# Mutations in a minibinder against a Bacillaceae methyltransferase domain-containing protein

Target, a methyltransferase domain-containing protein from Bacillaceae: MDAVMAINSIEWVEQPLQVLNEFQKVLKPGGKLFLGLLGPTAGPRAHSYQRLYGKEAICNTMMPWEFERLALENGWELMDGMPVYKEEAKKLDTTNLPRFLKQALTFMWVFEFQKK

Starting binder: MSIYYLRFKGGKIKIKVVNDDDDDDDFDEEVVDDVKKLSKVLVASQDPKFAEVIEMVLEKLEEDYIKKNN

The predicted pose of the binder on its target:
Amino acid sequence: MDAVMAINSIEWVEQPLQVLNEFQKVLKPGGKLFLGLLGPTAGPRAHSYQRLYGKEAICNTMMPWEFERLALENGWELMDGMPVYKEEAKKLDTTNLPRFLKQALTFMWVFEFQKK
Amino acid sequence: MSIYYLRFKGGKIKIKVVNDDDDDDDFDEEVVDDVKKLSKVLVASQDPKFAEVIEMVLEKLEEDYIKKNN
Repeated sequence: MDAVMAINSIEWVEQPLQVLNEFQKVLKPGGKLFLGLLGPTAGPRAHSYQRLYGKEAICNTMMPWEFERLALENGWELMDGMPVYKEEAKKLDTTNLPRFLKQALTFMWVFEFQKK
Repeated sequence: MSIYYLRFKGGKIKIKVVNDDDDDDDFDEEVVDDVKKLSKVLVASQDPKFAEVIEMVLEKLEEDYIKKNN
């Protein structure tokens, strides 16, 4: 495969690294991964609230900056990051924020990775 | 929630939609000549909240891959 596009997908997986490894097997050398990951305050993240009552939840706790580190440590090169901001965040000047704070303000952060 | 495997060949895009609910089913590949046609098909079938994200990715793919290989 030349590219993988994975949107709102890896937040629902128990073992994100295993999924990344499957993407590497499917991709040609130099292949691209475009991955959209929910920010910490996106509405669907509310599925993890049940953990506070000791129940299992299908949404994992992996944040965009954690996934970024995981991918960089495991054979991916970061080519770009593209924000989709929450409506509340569109009123803010985000220009000078560090990347992880921009990620925290998103509905979804979209990574472009390249397979090394 | 969607995963798409993309193959670029002869200026065409082949798409395989991956369903992580069940490993038994593969969808038929769809051949699309143009990233803009692909964007319209995918956006039309998706929740509007995710349509913006899909369109953004496909525009980036057009810049990085389709235009450079045509």

All structures were computed, and every binding outcome is a prediction from a modelled interface, not a measurement.

## Round 1: M1H+Y5M+R7W

Binder Met1 lay against target Ser9 and Trp12, and Tyr5 against target Met1, Val4, Phe23 and Val26; Arg7 made little contact. The takeaway was that predicted binding deteriorated relative to the starting design, which remained the reference. No reliable pose emerged. Losing the Tyr5 ring may have mattered, but no mutation was isolated.

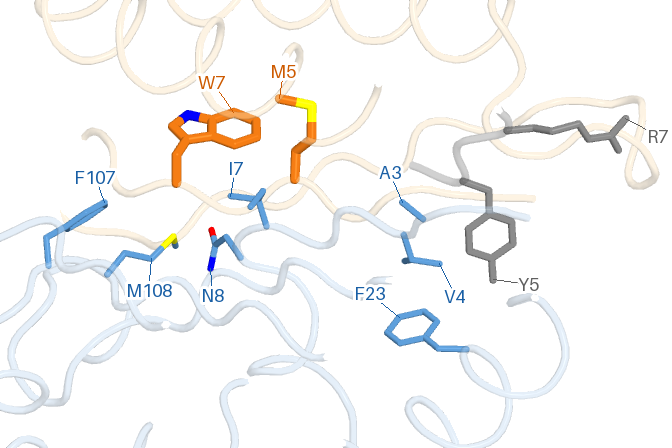
Y5M and R7W overlaid on the reference pose near target Val4 and Phe23, with old side chains gray, new ones orange and target residues blue. The close-ups each come from a single predicted structure, whose polar contacts are dashed; the text follows the consensus of the predictions, so the two can differ.

## Round 2: E52A+K60Q

Binder Glu52 grazed target Val84, while Lys60 rested on target Phe34 and formed salt bridges with Asp80 and Glu112. The mutant showed diminished predicted binding and was dropped. Its placement was uncertain, plausibly because neutral glutamine cannot form those salt bridges.

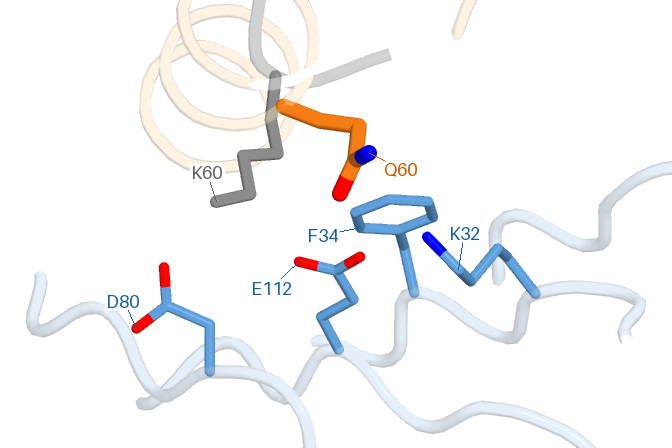
K60Q overlaid on the reference pose near target Phe34, Asp80 and Glu112.

## Round 3: Q46Y

Gln46, in a binder loop, had no consistent target contact. The predicted effect of Q46Y was stronger binding, and the mutant became the reference. Tyr46 packed against target Met5 and Ile7, probably covering hydrophobic surface that glutamine had left open. Binder Leu42 also reached Met5, although binder Ser2 lost its backbone hydrogen bond to Ile7.

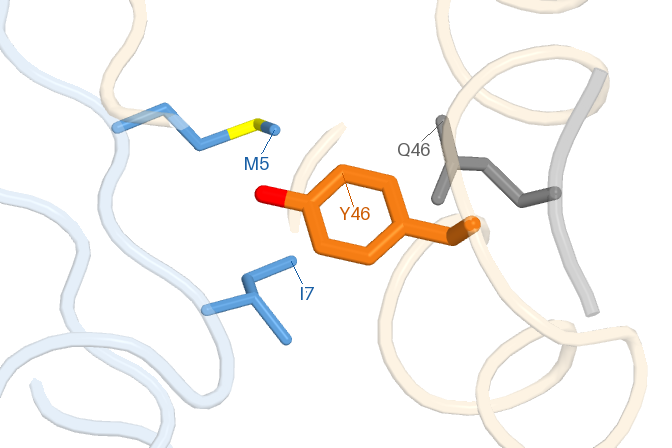
Q46Y with target Met5 and Ile7.

## Round 4: L6F+M56Y+D64L

In the binder's first strand, Leu6 made backbone hydrogen bonds to target Asp2 and Ala3. In its second helix, Met56 touched target Met82 and Val84, and Asp64 paired with target Lys32 but lay near the like-charged Glu112. Predicted binding improved, and all three mutations were retained.

Phe6 kept the backbone bonds and reached target Met5. Tyr56 hydrogen-bonded to target Asp80 and contacted Met82 and Val110. Leu64 still touched Lys32, giving up the salt bridge but removing a possible repulsion. Any of these could have contributed.

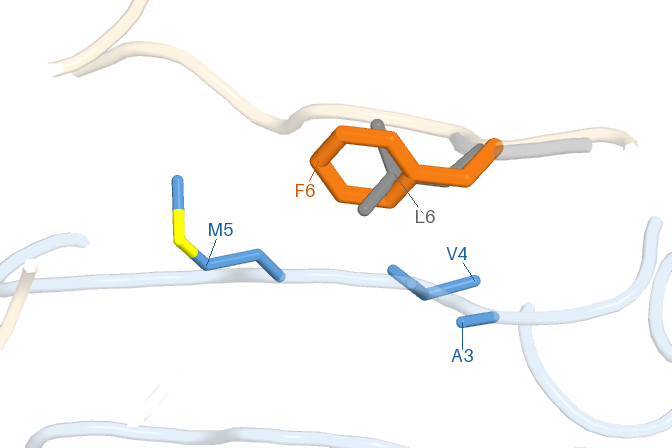
L6F with target Ala3, Val4 and Met5.

## Round 5: S2D+I3Y+R7Y+Y46I

Binder Ser2 and Arg7 were peripheral, Ile3 contacted target Phe23, and Tyr46 covered target Met5 and Ile7. Predicted binding was greatly diminished, and the set was discarded. No dependable pose was found. Removing Tyr46 was a plausible cause, given round 3, though the other mutations may have shared responsibility.

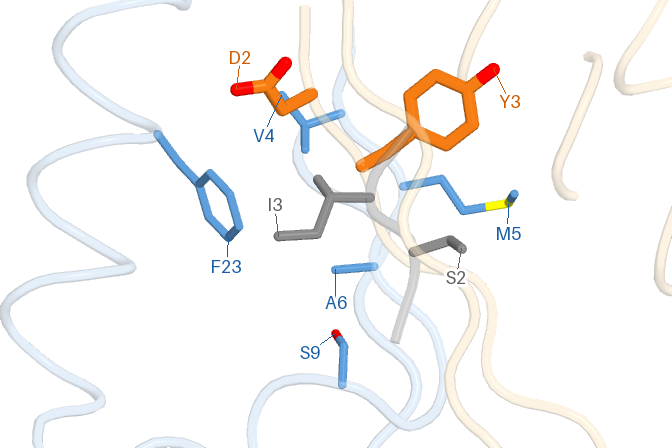
I3Y and S2D overlaid on the reference pose near target Ala6, Ser9 and Phe23.

## Round 6: F8Q

Binder Phe8 lay against target Asp2 and hydrogen-bonded to it through the backbone. The predicted effect of F8Q was weaker binding, so Phe8 stayed. Gln8 kept the bond but lost the packing, suggesting that the ring itself was useful.

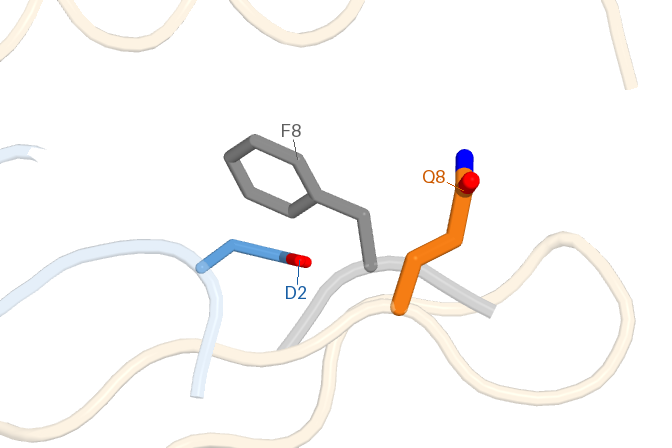
F8Q with target Asp2.

## Round 7: M1L+L64R

Binder Met1 touched target Ser9, Trp12 and Val13, and Leu64 touched target Lys32. Predicted binding deteriorated sharply, leaving the reference unchanged. The complex could not be modelled with confidence. Arginine beside Lys32 might have been repelled, but M1L was not tested separately.

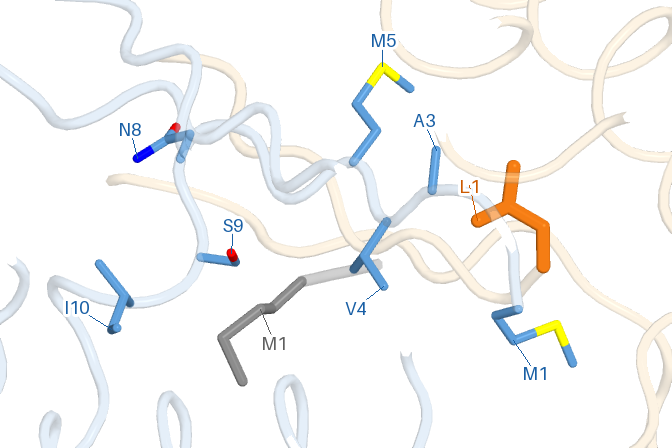
M1L overlaid on the reference pose near target Asn8, Ser9 and Ile10.

## Round 8: D26F

Asp26, in the binder's third strand, made no steady target contact. The mutant's predicted binding was preserved, and it was not adopted. Phe26 was equally uninvolved, consistent with a position outside the interface.

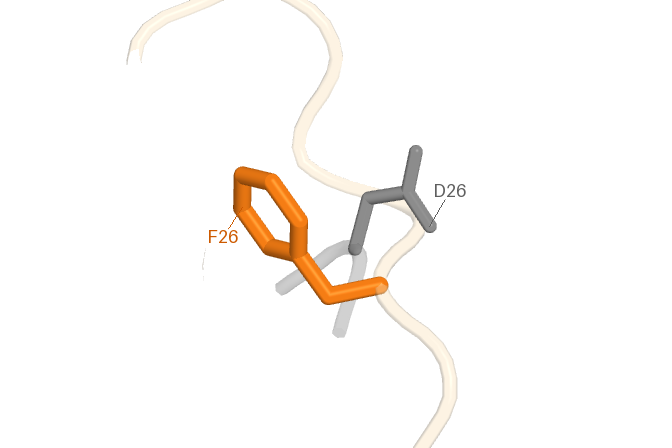
D26F, with no target residue close enough to show.

## Round 9: Y56L

Binder Tyr56 hydrogen-bonded to target Asp80 and packed against Met82 and Val110. The computed effect of Y56L was much weaker binding, and Tyr56 was kept. The pose became uncertain. Leucine lacks the hydroxyl and, being shorter than tyrosine or the original methionine, may have filled the site poorly.

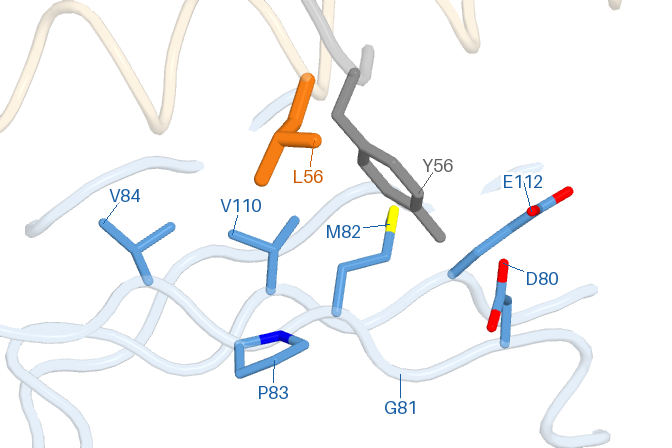
Y56L with target Asp80, Met82 and Val110.

## Round 10: F6E+E52Y

Binder Phe6 paired with the target backbone and covered Ala3 and Met5, whereas Glu52 only brushed target Met82, Val84 and Lys90. Here predicted binding deteriorated severely, and neither mutation was kept. No reliable pose remained. A carboxylate would probably suit the nonpolar site of Phe6 poorly, although E52Y could also have contributed.

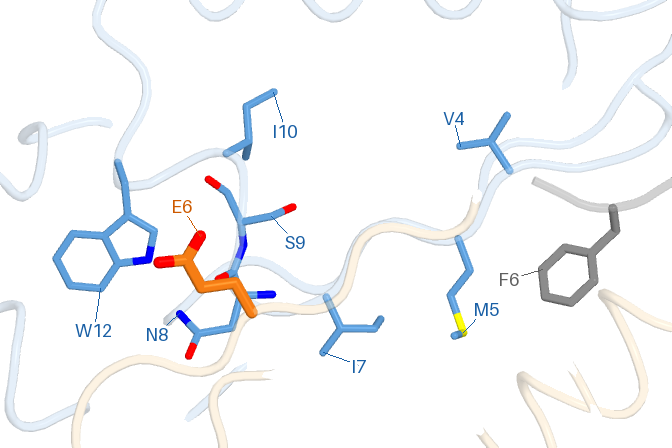
F6E overlaid on the reference pose near target Val4 and Met5.

## Round 11: F6R+R7E+E52I+L64F

Binder Phe6 covered target Ala3 and Met5, Leu64 met target Lys32, and Arg7 and Glu52 were marginal. The mutant showed greatly diminished predicted binding and was set aside. It could not be placed confidently. Charge at position 6 was again a suspect, though again not isolated.

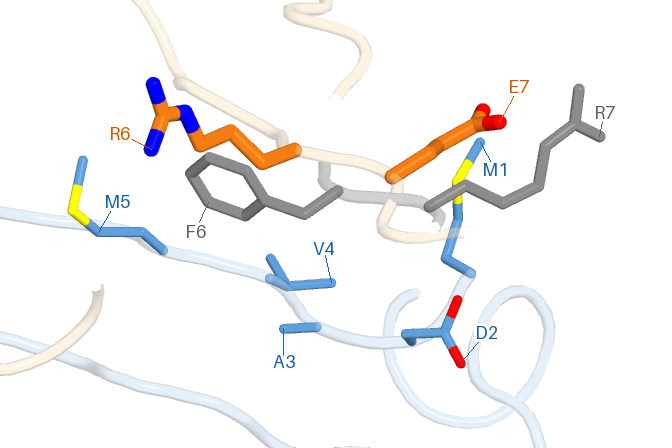
F6R and R7E overlaid on the reference pose near target Asp2, Ala3 and Met5.

## Round 12: Y56R

Binder Tyr56 still spanned target Asp80, Met82 and Val110. The predicted effect of arginine was far weaker binding, so the reference stood. No trustworthy pose resulted. Although arginine could in principle pair with Asp80, its charge may have suited the nonpolar Met82 and Val110 poorly.

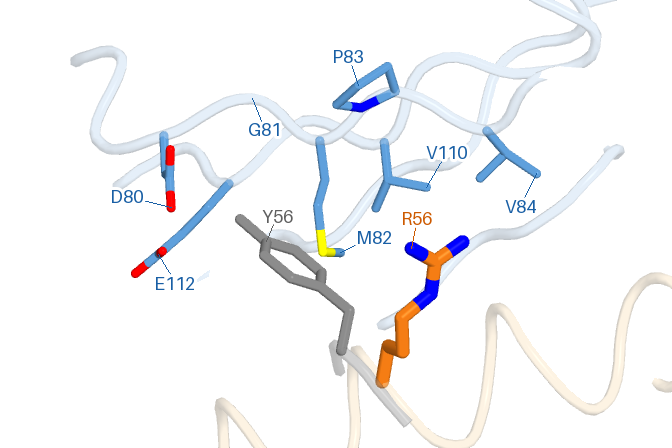
Y56R with target Asp80, Met82 and Val110.

## Round 13: V53A

Binder Val53 packed against target Ile7 and Val110. Predicted binding improved, and V53A entered the reference. Ala53 touched the target only lightly, while binder Glu52 formed a salt bridge with target Lys90. The smaller side chain may have let the helix settle better, though the contacts did not establish this.

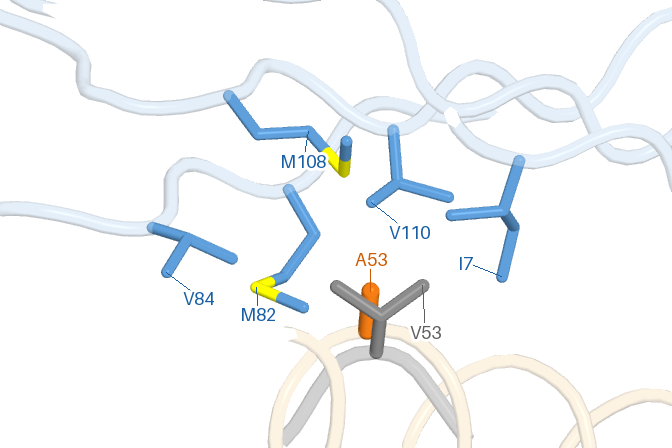
V53A with target Ile7, Met82, Val84, Met108 and Val110.

## Round 14: Y4F+K68Y

Binder Tyr4 contacted target Met5 through packing and backbone hydrogen bonding, and Lys68 formed a salt bridge with target Asp2. The mutant showed enhanced predicted binding and became the reference. Phe4 kept the same contacts, Tyr68 lay against Asp2, and binder Leu64 reached target Phe34. Added packing may have outweighed the lost salt bridge, but neither mutation could be credited alone.

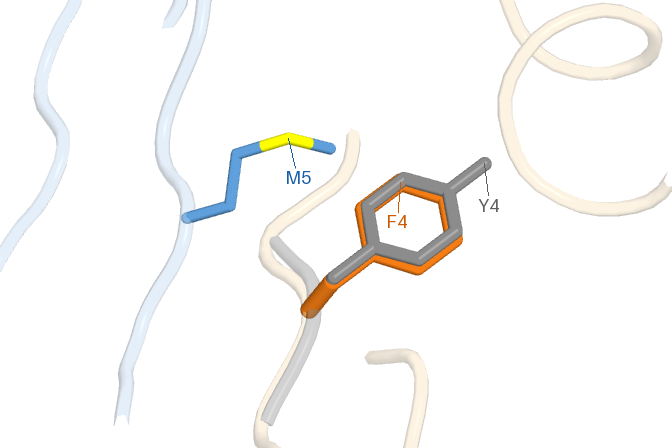
Y4F with target Met5.

## Round 15: S2L+K16R+D24G+D26F

Binder Ser2 grazed target Met5 and Ser9, Lys16 touched target Met1, and Asp24 and Asp26 had no stable contacts. The modelled effect was stronger binding, and all four mutations were carried forward. Leu2 and Arg16 made only glancing contact, and Gly24 and Phe26 nothing steady, so the contacts did not explain the gain.

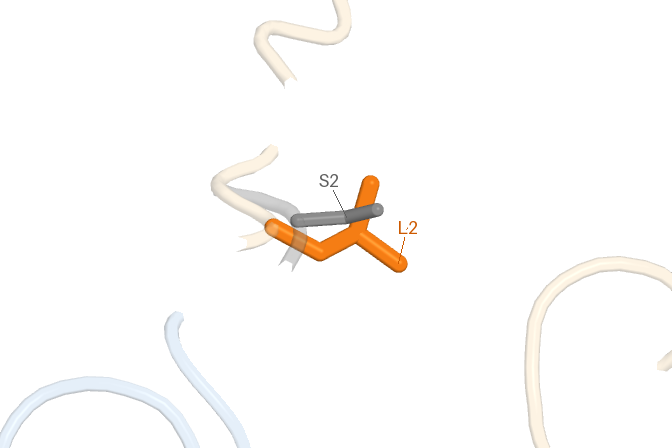
S2L, with no target residue close enough to show.

## Round 16: L64V

Binder Leu64 packed against target Lys32 and Phe34. Predicted binding deteriorated, and leucine was retained. Val64 touched only Lys32, and binder Tyr68 lost contact with target Asp2. Valine was probably too short to reach Phe34, and it is also less favorable in helices.

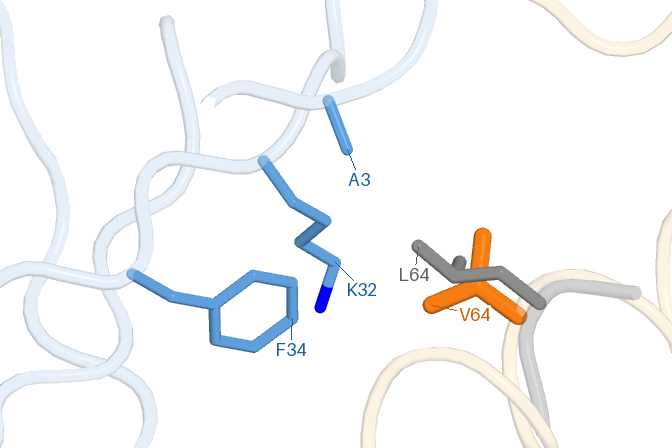
L64V with target Ala3, Lys32 and Phe34.

## Round 17: I3V+R7K

Binder Ile3 contacted target Phe23, and Arg7 lay near the like-charged target Lys28. Predicted binding was preserved, and the reference was unchanged. Val3 still met Phe23 and Lys7 stayed peripheral, as might be expected of conservative mutations.

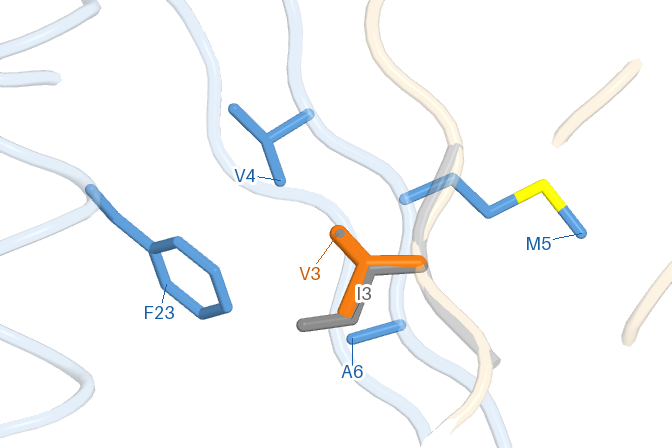
I3V with target Val4, Met5, Ala6 and Phe23.

## Round 18: I3V

Binder Ile3, against target Phe23, was next mutated alone. Binding was predicted to be neither stronger nor weaker, and Ile3 stayed. Val3 maintained the contact, suggesting that the extra carbon of isoleucine added little.

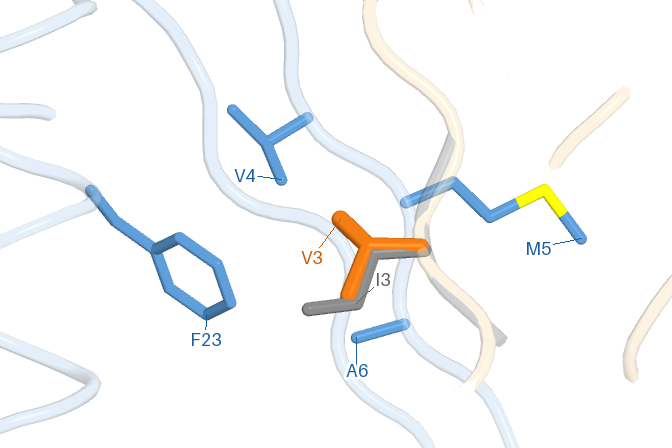
I3V alone with target Ala6 and Phe23.

## Final design and target preferences

The best design was that of round 15, with a confidently modelled interface and far stronger predicted binding than the start. It carried S2L+Y4F+L6F+K16R+D24G+D26F+Q46Y+V53A+M56Y+D64L+K68Y.

Final binder: MLIFYFRFKGGKIKIRVVNDDDDGDFFDEEVVDDVKKLSKVLVASYDPKFAEAIEYVLEKLEELYIKYNN

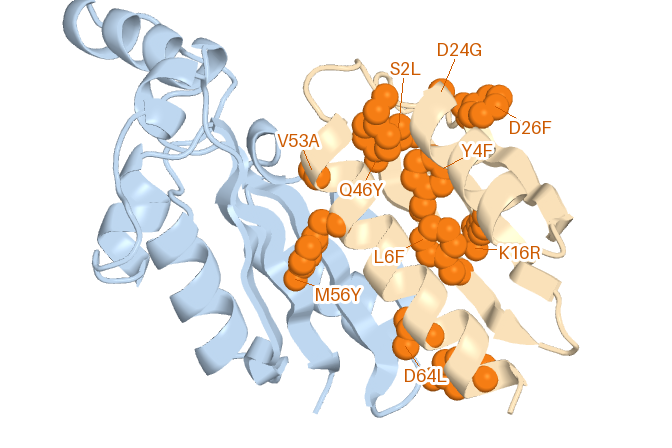
The final complex, with the target pale blue, the binder pale orange and mutated side chains as orange spheres.

The predictions favored a binder strand paired with the backbone of target Asp2, Ala3 and Met5, carrying aromatic residues at positions 4, 5, 6 and 8 and isoleucine or valine at 3. Binder Tyr46 and Phe50 covered the hydrophobic surface around target Met5, Ile7, Phe107 and Met108.

Along the second helix, they favored a small residue at 53, tyrosine at 56 to meet both target Asp80 and its nonpolar neighbors, and leucine at 64 against target Lys32 and Phe34. Binder Val57 and Leu61 also covered Phe34, while Glu52 and Lys60 complemented target Lys90 and the Asp80–Glu112 pair, respectively.

The changes most clearly disfavored were leucine or arginine at 56, glutamine at 8 and valine at 64. Charge at 6 and replacement of Tyr5 or Lys60 also appeared unfavorable, though only in combination with other mutations.